Biochemist: The target is the terminase small subunit from Emiliania huxleyi: MESLETIQAALVADPGNAQQTAHKGEVVTALKARLAEVMAKLENDTDNEEMLTLAADLGEVIENAEK

The starting antibody Fv, numbered sequentially along each chain, is: VH: QVQLVESGGGLVKPGGSLRLSCAASGFTFTFTIMNWVRQAPGKGLEWVGRINPKPRNYTTDHAAPVKGRFAISRDDSENTLYLQMNSLKTEDTAVYYCTTRYLDRSRGRRRSEAVWGQGTMVTVSS VL: DIQMTQSPSSLSASVGDRVTITCRAGQSIPITVNWYQQKPGKAPKLLIYATSKLESGVPSRFSGSGSGTDFTLTISSLQREDFATYYCQQSNKNRSFGGGTKVEIK

Modelled complex:
Amino acid sequence: MESLETIQAALVADPGNAQQTAHKGEVVTALKARLAEVMAKLENDTDNEEMLTLAADLGEVIENAEK
Amino acid sequence: QVQLVESGGGLVKPGGSLRLSCAASGFTFTFTIMNWVRQAPGKGLEWVGRINPKPRNYTTDHAAPVKGRFAISRDDSENTLYLQMNSLKTEDTAVYYCTTRYLDRSRGRRRSEAVWGQGTMVTVSS
Amino acid sequence: DIQMTQSPSSLSASVGDRVTITCRAGQSIPITVNWYQQKPGKAPKLLIYATSKLESGVPSRFSGSGSGTDFTLTISSLQREDFATYYCQQSNKNRSFGGGTKVEIK
Repeated sequence: MESLETIQAALVADPGNAQQTAHKGEVVTALKARLAEVMAKLENDTDNEEMLTLAADLGEVIENAEK
Repeated sequence: QVQLVESGGGLVKPGGSLRLSCAASGFTFTFTIMNWVRQAPGKGLEWVGRINPKPRNYTTDHAAPVKGRFAISRDDSENTLYLQMNSLKTEDTAVYYCTTRYLDRSRGRRRSEAVWGQGTMVTVSS
Repeated sequence: DIQMTQSPSSLSASVGDRVTITCRAGQSIPITVNWYQQKPGKAPKLLIYATSKLESGVPSRFSGSGSGTDFTLTISSLQREDFATYYCQQSNKNRSFGGGTKVEIK
């Protein structure tokens, strides 16, 4: 999957790029699905440090992308 | 300064209601699983319930003794966790704590840490 | 709800002793266990999570082990600051606690 940084840089240079806007939407949707999976694992293993770290990292990336 | 601060405890009669708050600061609240734990005077710890964050649609689970009487909610915009207690009984008398694990990014190694509030006392008595 | 039976309910030991506290789950399911220390008037402090992982800032004299239904907390050389009550907690679904073990230093 193309990196979110690359997509965002292309959109800074060309904010009206519909192809890159759609691609960003697909990447963010995939990140949200992954976050939901991590949170589901945490429901039954609430002290899993790896999953807690991943959830926080994913959440930050998603928030930054949607600004 | 990671912190949880409970408030809203007090004296209430059996059958009454009370709402507890837990204010969070110093960490990213919006992706944490938040828990309520209570401790009756001179007794052990008892898990009360939890609330999942938004990616899990704020779903909740409660311990059997409080199911149907207590409701857990959160306001991510205020970094605040709530416990609504209804139909209170004398056996609900306890110190109520909120607690979670959060990601501590300050160490270069991203490591989760536990945090507990100081507790707020709820007394249910006629 | 899975019941957690903790033993002993209290013990006395000297500084330097090896102390072992046990916790038994009422059902054999794949669970992990947390261990907490609580001193009078204070909130609990997490020592061990996921059965055997040491929480940050906790001295290495604390260790946890176990599987299935039987779990242990070990203090390899008891110190004066270890006077406290200890609780196990299942880290799955209903997160129930054991009844606690009060450790008194002679």

Structural biologist: All the structures and binding effects here come from computation, not measurement.

Biochemist: How does the first candidate, heavy P55Y with light Y49R, fare?

Structural biologist: It ranks level with the start, which we keep. In CDR-H2, tyrosine rests against the target's L35 just as proline does. In the light framework, arginine turns a hydrogen bond with the target's E49 into a salt bridge, for no net gain.

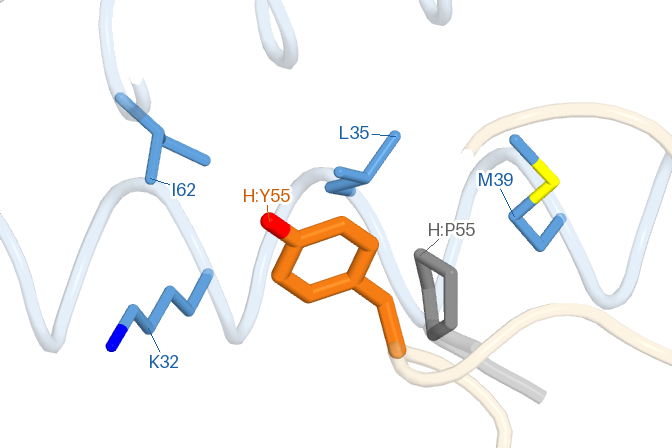
Heavy P55Y near the target's K32, L35, M39 and I62, with the old side chain gray, the new one orange and target residues blue. Throughout, dashed lines are the polar contacts of just the one model drawn; the discussion ignores those that don't recur across predictions.

Biochemist: What about heavy I33L with light Y49A?

Structural biologist: The pair is predicted to be tolerated, but is not kept. Leucine in CDR-H1 gives up isoleucine's contact with the target's M39 and L42, while alanine loses the hydrogen bond to E49 and only grazes D47. The contacts don't explain why this costs so little.

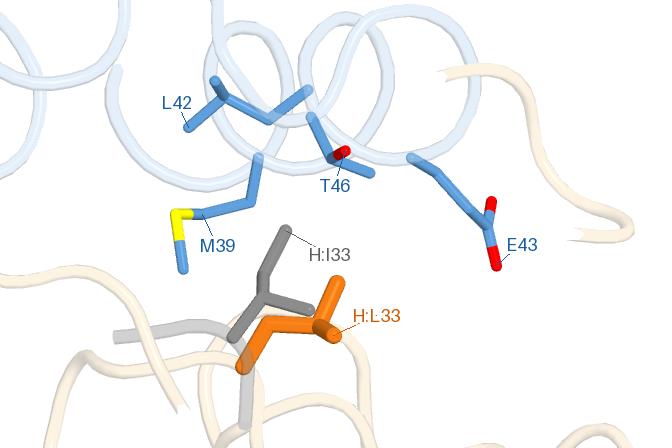
Heavy I33L beside the target's M39, L42, E43 and T46.

Biochemist: And heavy F29I alone?

Structural biologist: The ranking hardly moves, so the start stands. Neither side chain at this CDR-H1 position makes lasting contact with the target.

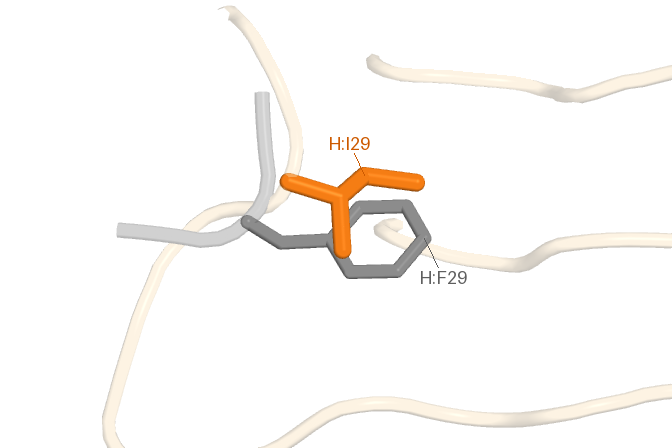
Heavy F29I, with no target residue close enough to draw.

Biochemist: What does heavy R111Y/S112Y do in CDR-H3?

Structural biologist: It comes out about even and is set aside. Position 111 loses a faint contact with the target's E49. Where serine touches L52, heavy Y112 lies against L52 and T53 and hydrogen-bonds to their backbone. But heavy R101 loses touch with L52, so gains and losses may cancel.

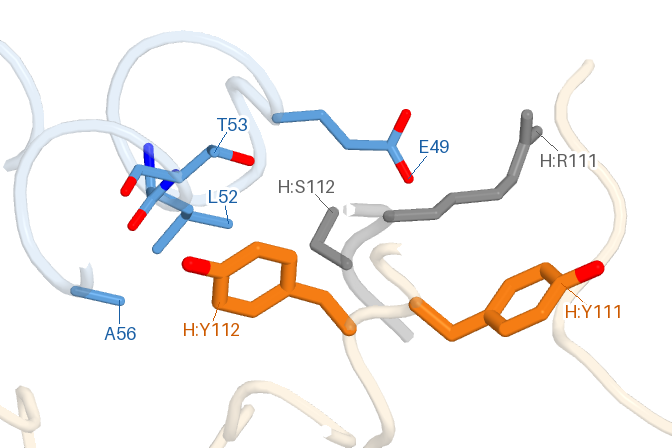
Heavy R111Y/S112Y with the target's E49, L52, T53 and A56.

Biochemist: Next is heavy R56K with light N34F.

Structural biologist: The prediction is much the same, and we keep neither. Lysine stays against the target's M39 and A40 and adds A36, but lacks arginine's salt bridge to E43. In CDR-L1, phenylalanine leans on D47 instead of hydrogen-bonding to it, and heavy R101 loses its bridge there. New hydrogen bonds may compensate, from heavy N52 to E43 and from light T32 and A50 to D47.

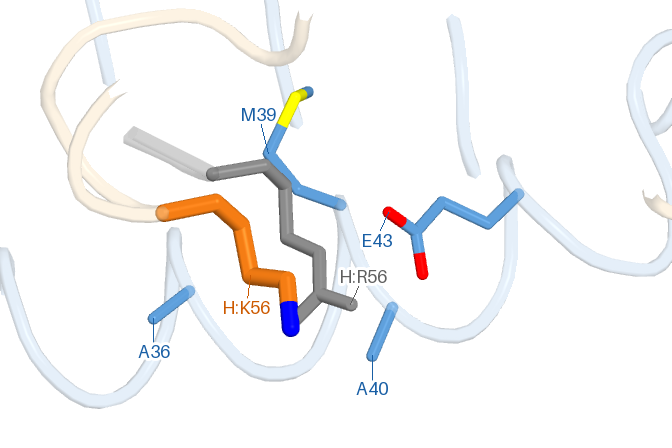
Heavy R56K with the target's A36, M39, A40 and E43.

Biochemist: How about heavy S112I by itself?

Structural biologist: It ranks better and becomes the best design so far. Isoleucine keeps serine's contact with the target's L52 and extends to E49, while heavy N52 gains a hydrogen bond to E43. A branched hydrocarbon probably covers that leucine better than a small polar group, with less crowding than tyrosine.

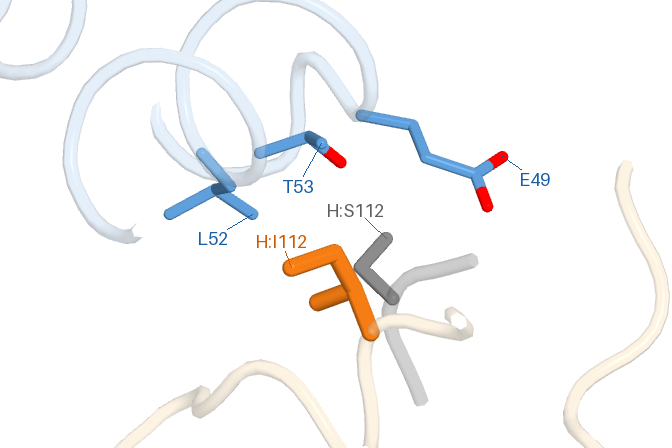
Heavy S112I against the target's E49, L52 and T53.

Biochemist: Suppose we add heavy T28S and light K93R.

Structural biologist: That candidate comes out ahead in the prediction, and both mutations carry forward. In CDR-H1, serine hydrogen-bonds to the target's E63, which threonine only brushes, though heavy T30 loses its own bond there. In CDR-L3, arginine retains the backbone hydrogen bond with E43 and adds a salt bridge. Heavy F31 also gains I62, while heavy I33 slips off M39. Either mutation could be responsible.

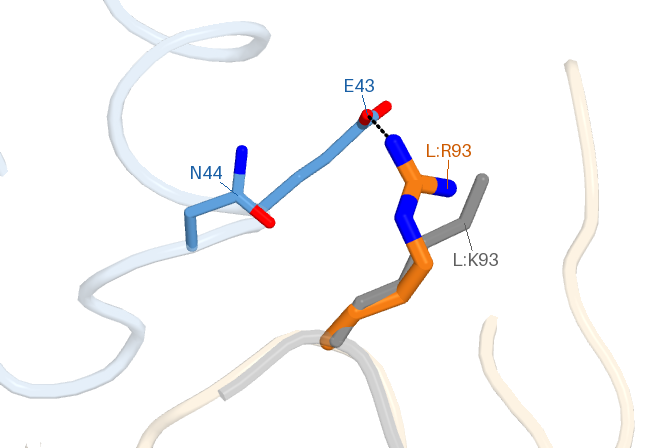
Light K93R beside the target's E43 and N44.

Biochemist: Then heavy P55V with light N34S?

Structural biologist: Together they are predicted to be advantageous, giving a new best design so far. Valine keeps proline's contact with the target's L35 and reaches K32, whose long side chain offers more hydrocarbon surface. Serine makes much less contact with D47 than asparagine, but light Y49 now rests against that aspartate. Valine's wider coverage is a plausible cause, though it isn't isolated.

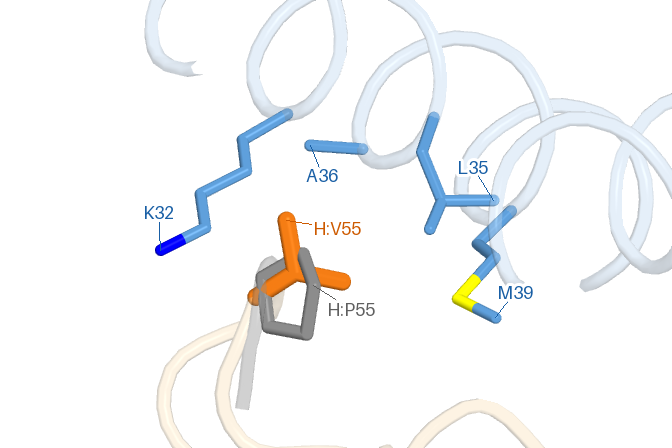
Heavy P55V with the target's K32, L35, A36 and M39.

Biochemist: What happens with heavy L103T and light S34D?

Structural biologist: This ranks worse and is dropped. Threonine in CDR-H3 still meets the target's A56, though it is smaller and more polar than leucine. Aspartate puts a negative charge beside the target's D47, so repulsion is a likely culprit. Light Y49 also loses packing against E49, and light N92 against N44.

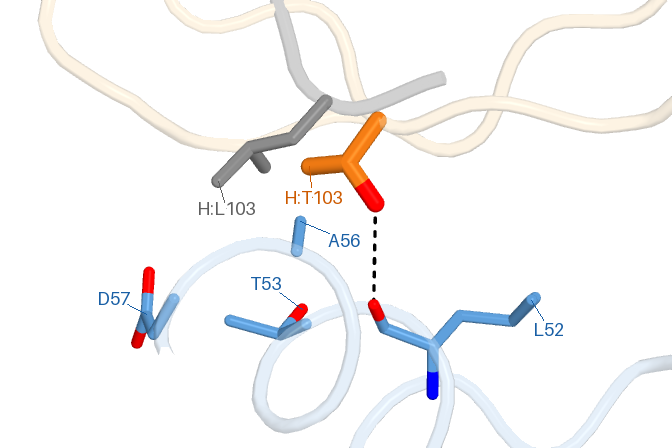
Heavy L103T near the target's L52, T53, A56 and D57.

Biochemist: And heavy R50V, in CDR-H2?

Structural biologist: It is predicted to be tolerated, without displacing the best design so far. The arginine only skims the target's E43 and T46, and valine makes no lasting contact. Light R95 loses its hydrogen bond to T46, but heavy D61 is no longer near the like-charged E43, which may offset that.

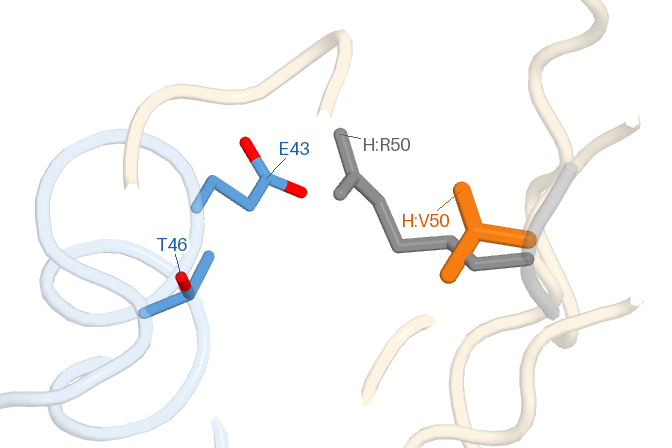
Heavy R50V near the target's E43 and T46.

Biochemist: Where does heavy P53N with light Y49W land?

Structural biologist: Ahead in the prediction, so we build on it. Asparagine keeps proline's contact with the target's M39. Heavy N52 now lies against M39 and hydrogen-bonds to its backbone, and heavy R50 bonds to the backbone of E43, while heavy D61 is clear of that glutamate. Tryptophan covers D47 and E49 without tyrosine's hydrogen bond. Removing proline may let CDR-H2 settle closer, but the broader ring could matter too.

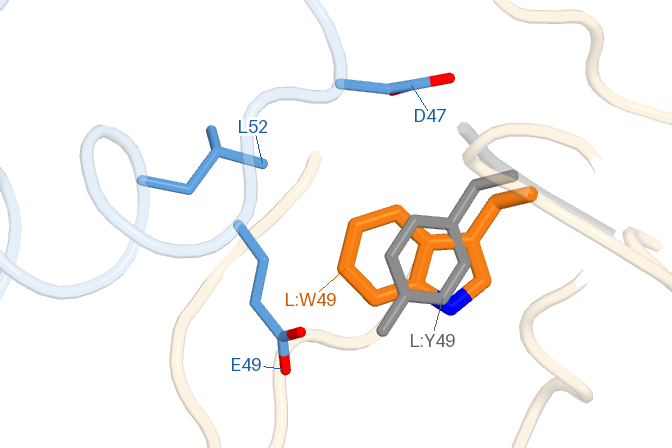
Light Y49W with the target's D47, E49 and L52.

Biochemist: What about heavy N52M/N53W?

Structural biologist: The pair is predicted to be damaging, and both asparagines stay. Methionine touches the target's M39 and E43 but loses asparagine's hydrogen bonds to them, and tryptophan meets L35 instead of M39. The bonds from heavy S28 to E63 and light R93 to N44 also vanish, suggesting that the extra bulk disturbs the wider fit.

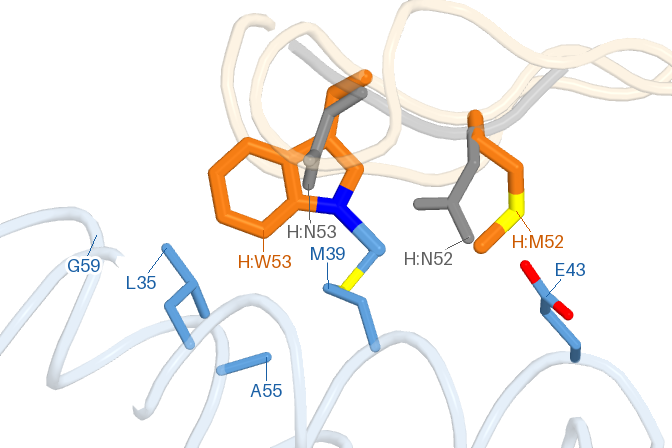
Heavy N52M/N53W among the target's L35, M39, E43, A55 and G59.

Biochemist: Next comes heavy S28D/R105N.

Structural biologist: It ranks far worse and is discarded. No reliable bound arrangement emerges, so I can only reason from the old contacts. Heavy R105 in CDR-H3 forms salt bridges with the target's D57 and E60 and hydrogen-bonds to the backbone of A56. Asparagine lacks that charge and reach, and aspartate at 28 would face the like-charged E63.

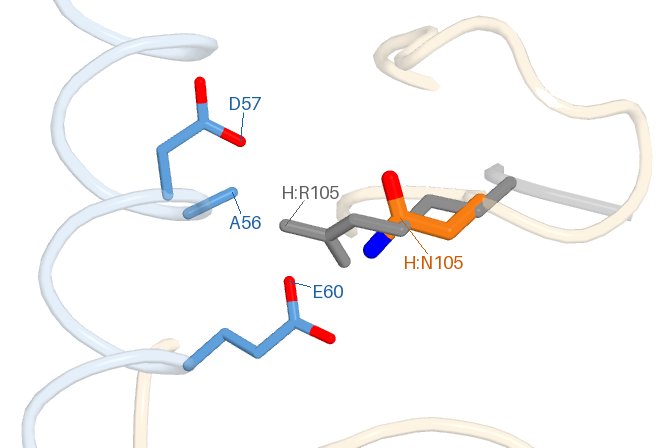
Heavy R105N, laid onto the earlier design's pose, with the target's A56, D57 and E60.

Biochemist: And heavy S28A/R110L?

Structural biologist: This falls far behind in the prediction and is not kept. Again, the antibody cannot be placed with confidence. Alanine can't supply serine's hydrogen bond to the target's E63, and leucine can't replace the salt bridge from CDR-H3 to D57. I suspect the lost charge, though the two effects aren't separated.

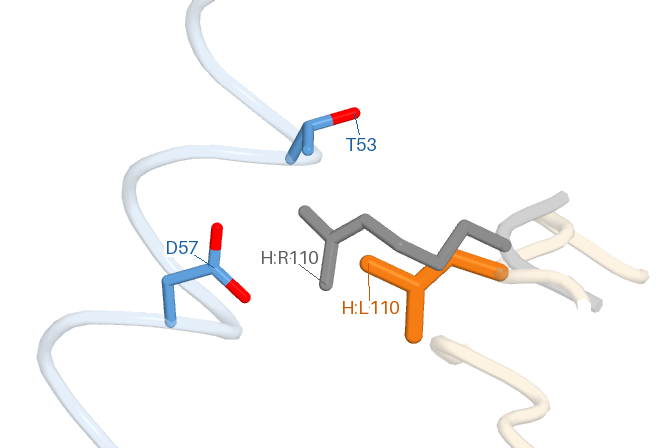
Heavy R110L, laid onto the earlier design's pose, with the target's T53 and D57.

Biochemist: How does heavy R110E with light N92T compare?

Structural biologist: It is predicted to be severely damaging, so we leave it. Glutamate loses the bridge to the target's D57 and would be expected to repel it. Threonine loses faint contacts with E43, N44 and T46. Heavy V55 also leaves K32, and light K53 loses packing against E49. With heavy S28 intact here, the shared loss of heavy R110 is the likelier cause.

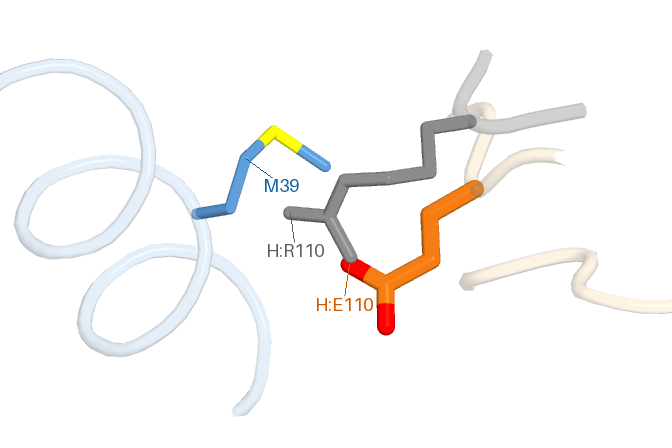
Heavy R110E, with the old binder laid onto the new pose and the target's M39 drawn.

Biochemist: What of heavy N53F with light S34G?

Structural biologist: That ranks worse and goes no further. Phenylalanine adds the target's L35 to the M39 contact, but heavy N52 loses its hold on M39. Glycine removes the hydrogen bond that light S34 makes to D47 in the best design so far. A large ring at heavy 53 may again unsettle the loop, although glycine could share the blame.

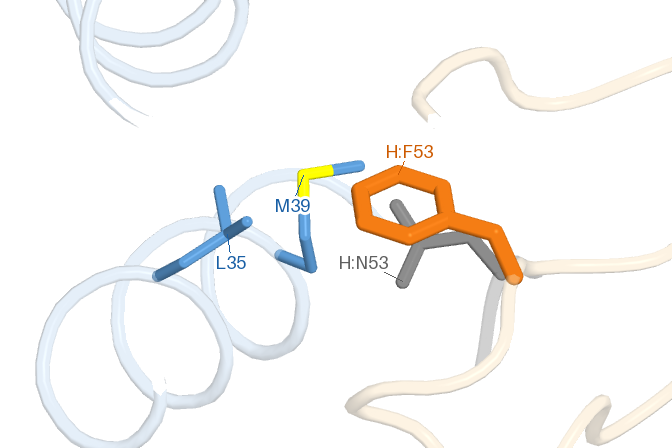
Heavy N53F beside the target's L35 and M39.

Biochemist: And light A50P/R93H?

Structural biologist: It comes out level, so nothing changes. Proline in CDR-L2 grazes the target's D47 as alanine does. Histidine keeps the hydrogen bond to N44 but loses the salt bridge to E43. Heavy T59 gains a hydrogen bond to that glutamate, perhaps making up the difference.

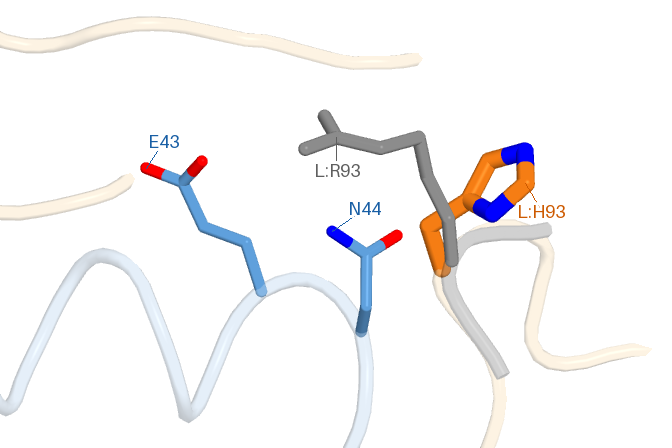
Light R93H with the target's E43 and N44.

Biochemist: What about heavy N53V with light S34N?

Structural biologist: The pair is predicted to be tolerated, but is not adopted. Valine preserves the contact with the target's M39, and asparagine the hydrogen bond to D47. Heavy S28 loses its bond to E63 with no net penalty, which hints that the arginines account for the large drops earlier.

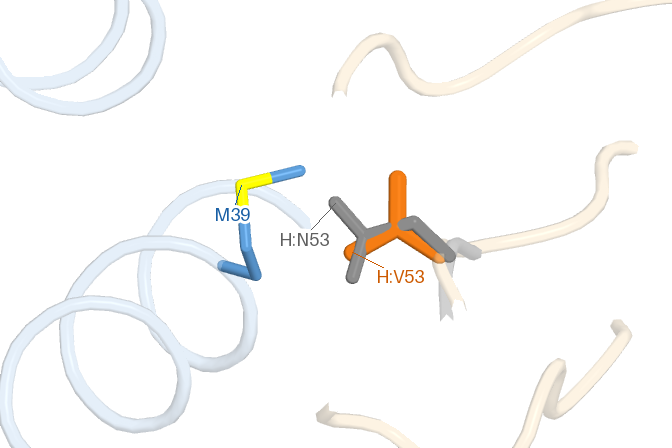
Heavy N53V against the target's M39.

Biochemist: Which design is best overall?

Structural biologist: The one with heavy T28S/P53N/P55V/S112I and light N34S/Y49W/K93R. It ranks far better than the start, and its interface is predicted with confidence.

Its sequence is: VH: QVQLVESGGGLVKPGGSLRLSCAASGFSFTFTIMNWVRQAPGKGLEWVGRINNKVRNYTTDHAAPVKGRFAISRDDSENTLYLQMNSLKTEDTAVYYCTTRYLDRSRGRRRIEAVWGQGTMVTVSS VL: DIQMTQSPSSLSASVGDRVTITCRAGQSIPITVSWYQQKPGKAPKLLIWATSKLESGVPSRFSGSGSGTDFTLTISSLQREDFATYYCQQSNRNRSFGGGTKVEIK

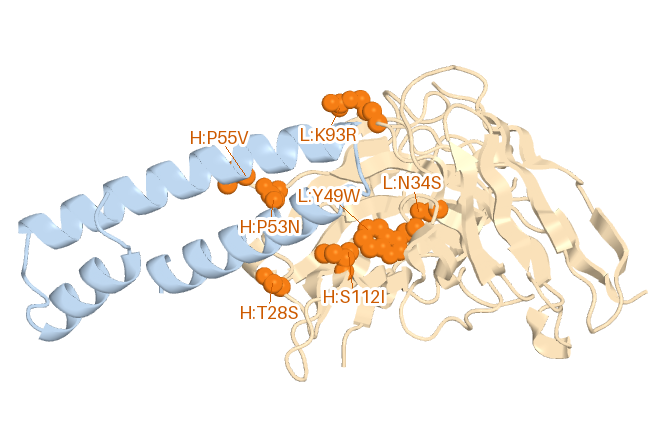
The whole final complex, with the target pale blue, the binder pale orange and side chains that differ from the start as orange spheres.

Biochemist: So what does this target want from a binder?

Structural biologist: The predictions favor positive charge facing its acidic helical surface, above all heavy R105 and R110 opposite the target's D57 and E60. Around the target's T46 and D47 loop, they favor heavy R101, light R95 and a hydrogen-bond donor at light 34, with light W49 covering D47 and E49. Heavy R56 and light R93 pair with the target's E43, though each seems replaceable.

For the nonpolar patches, they favor heavy I112 on the target's L52, the only gain traced to a single mutation. Alongside it are heavy L103 on A56, heavy V55 on K32 and L35, and heavy F31 across L35, G59 and I62. Near the target's M39, they prefer the hydrogen-bonding heavy N52 with a compact neighbor at 53.

Judging from paired mutations, they disfavor removing heavy R105 or R110, putting large aromatics at heavy 53, and placing acidic side chains opposite the target's D47, D57 or E63.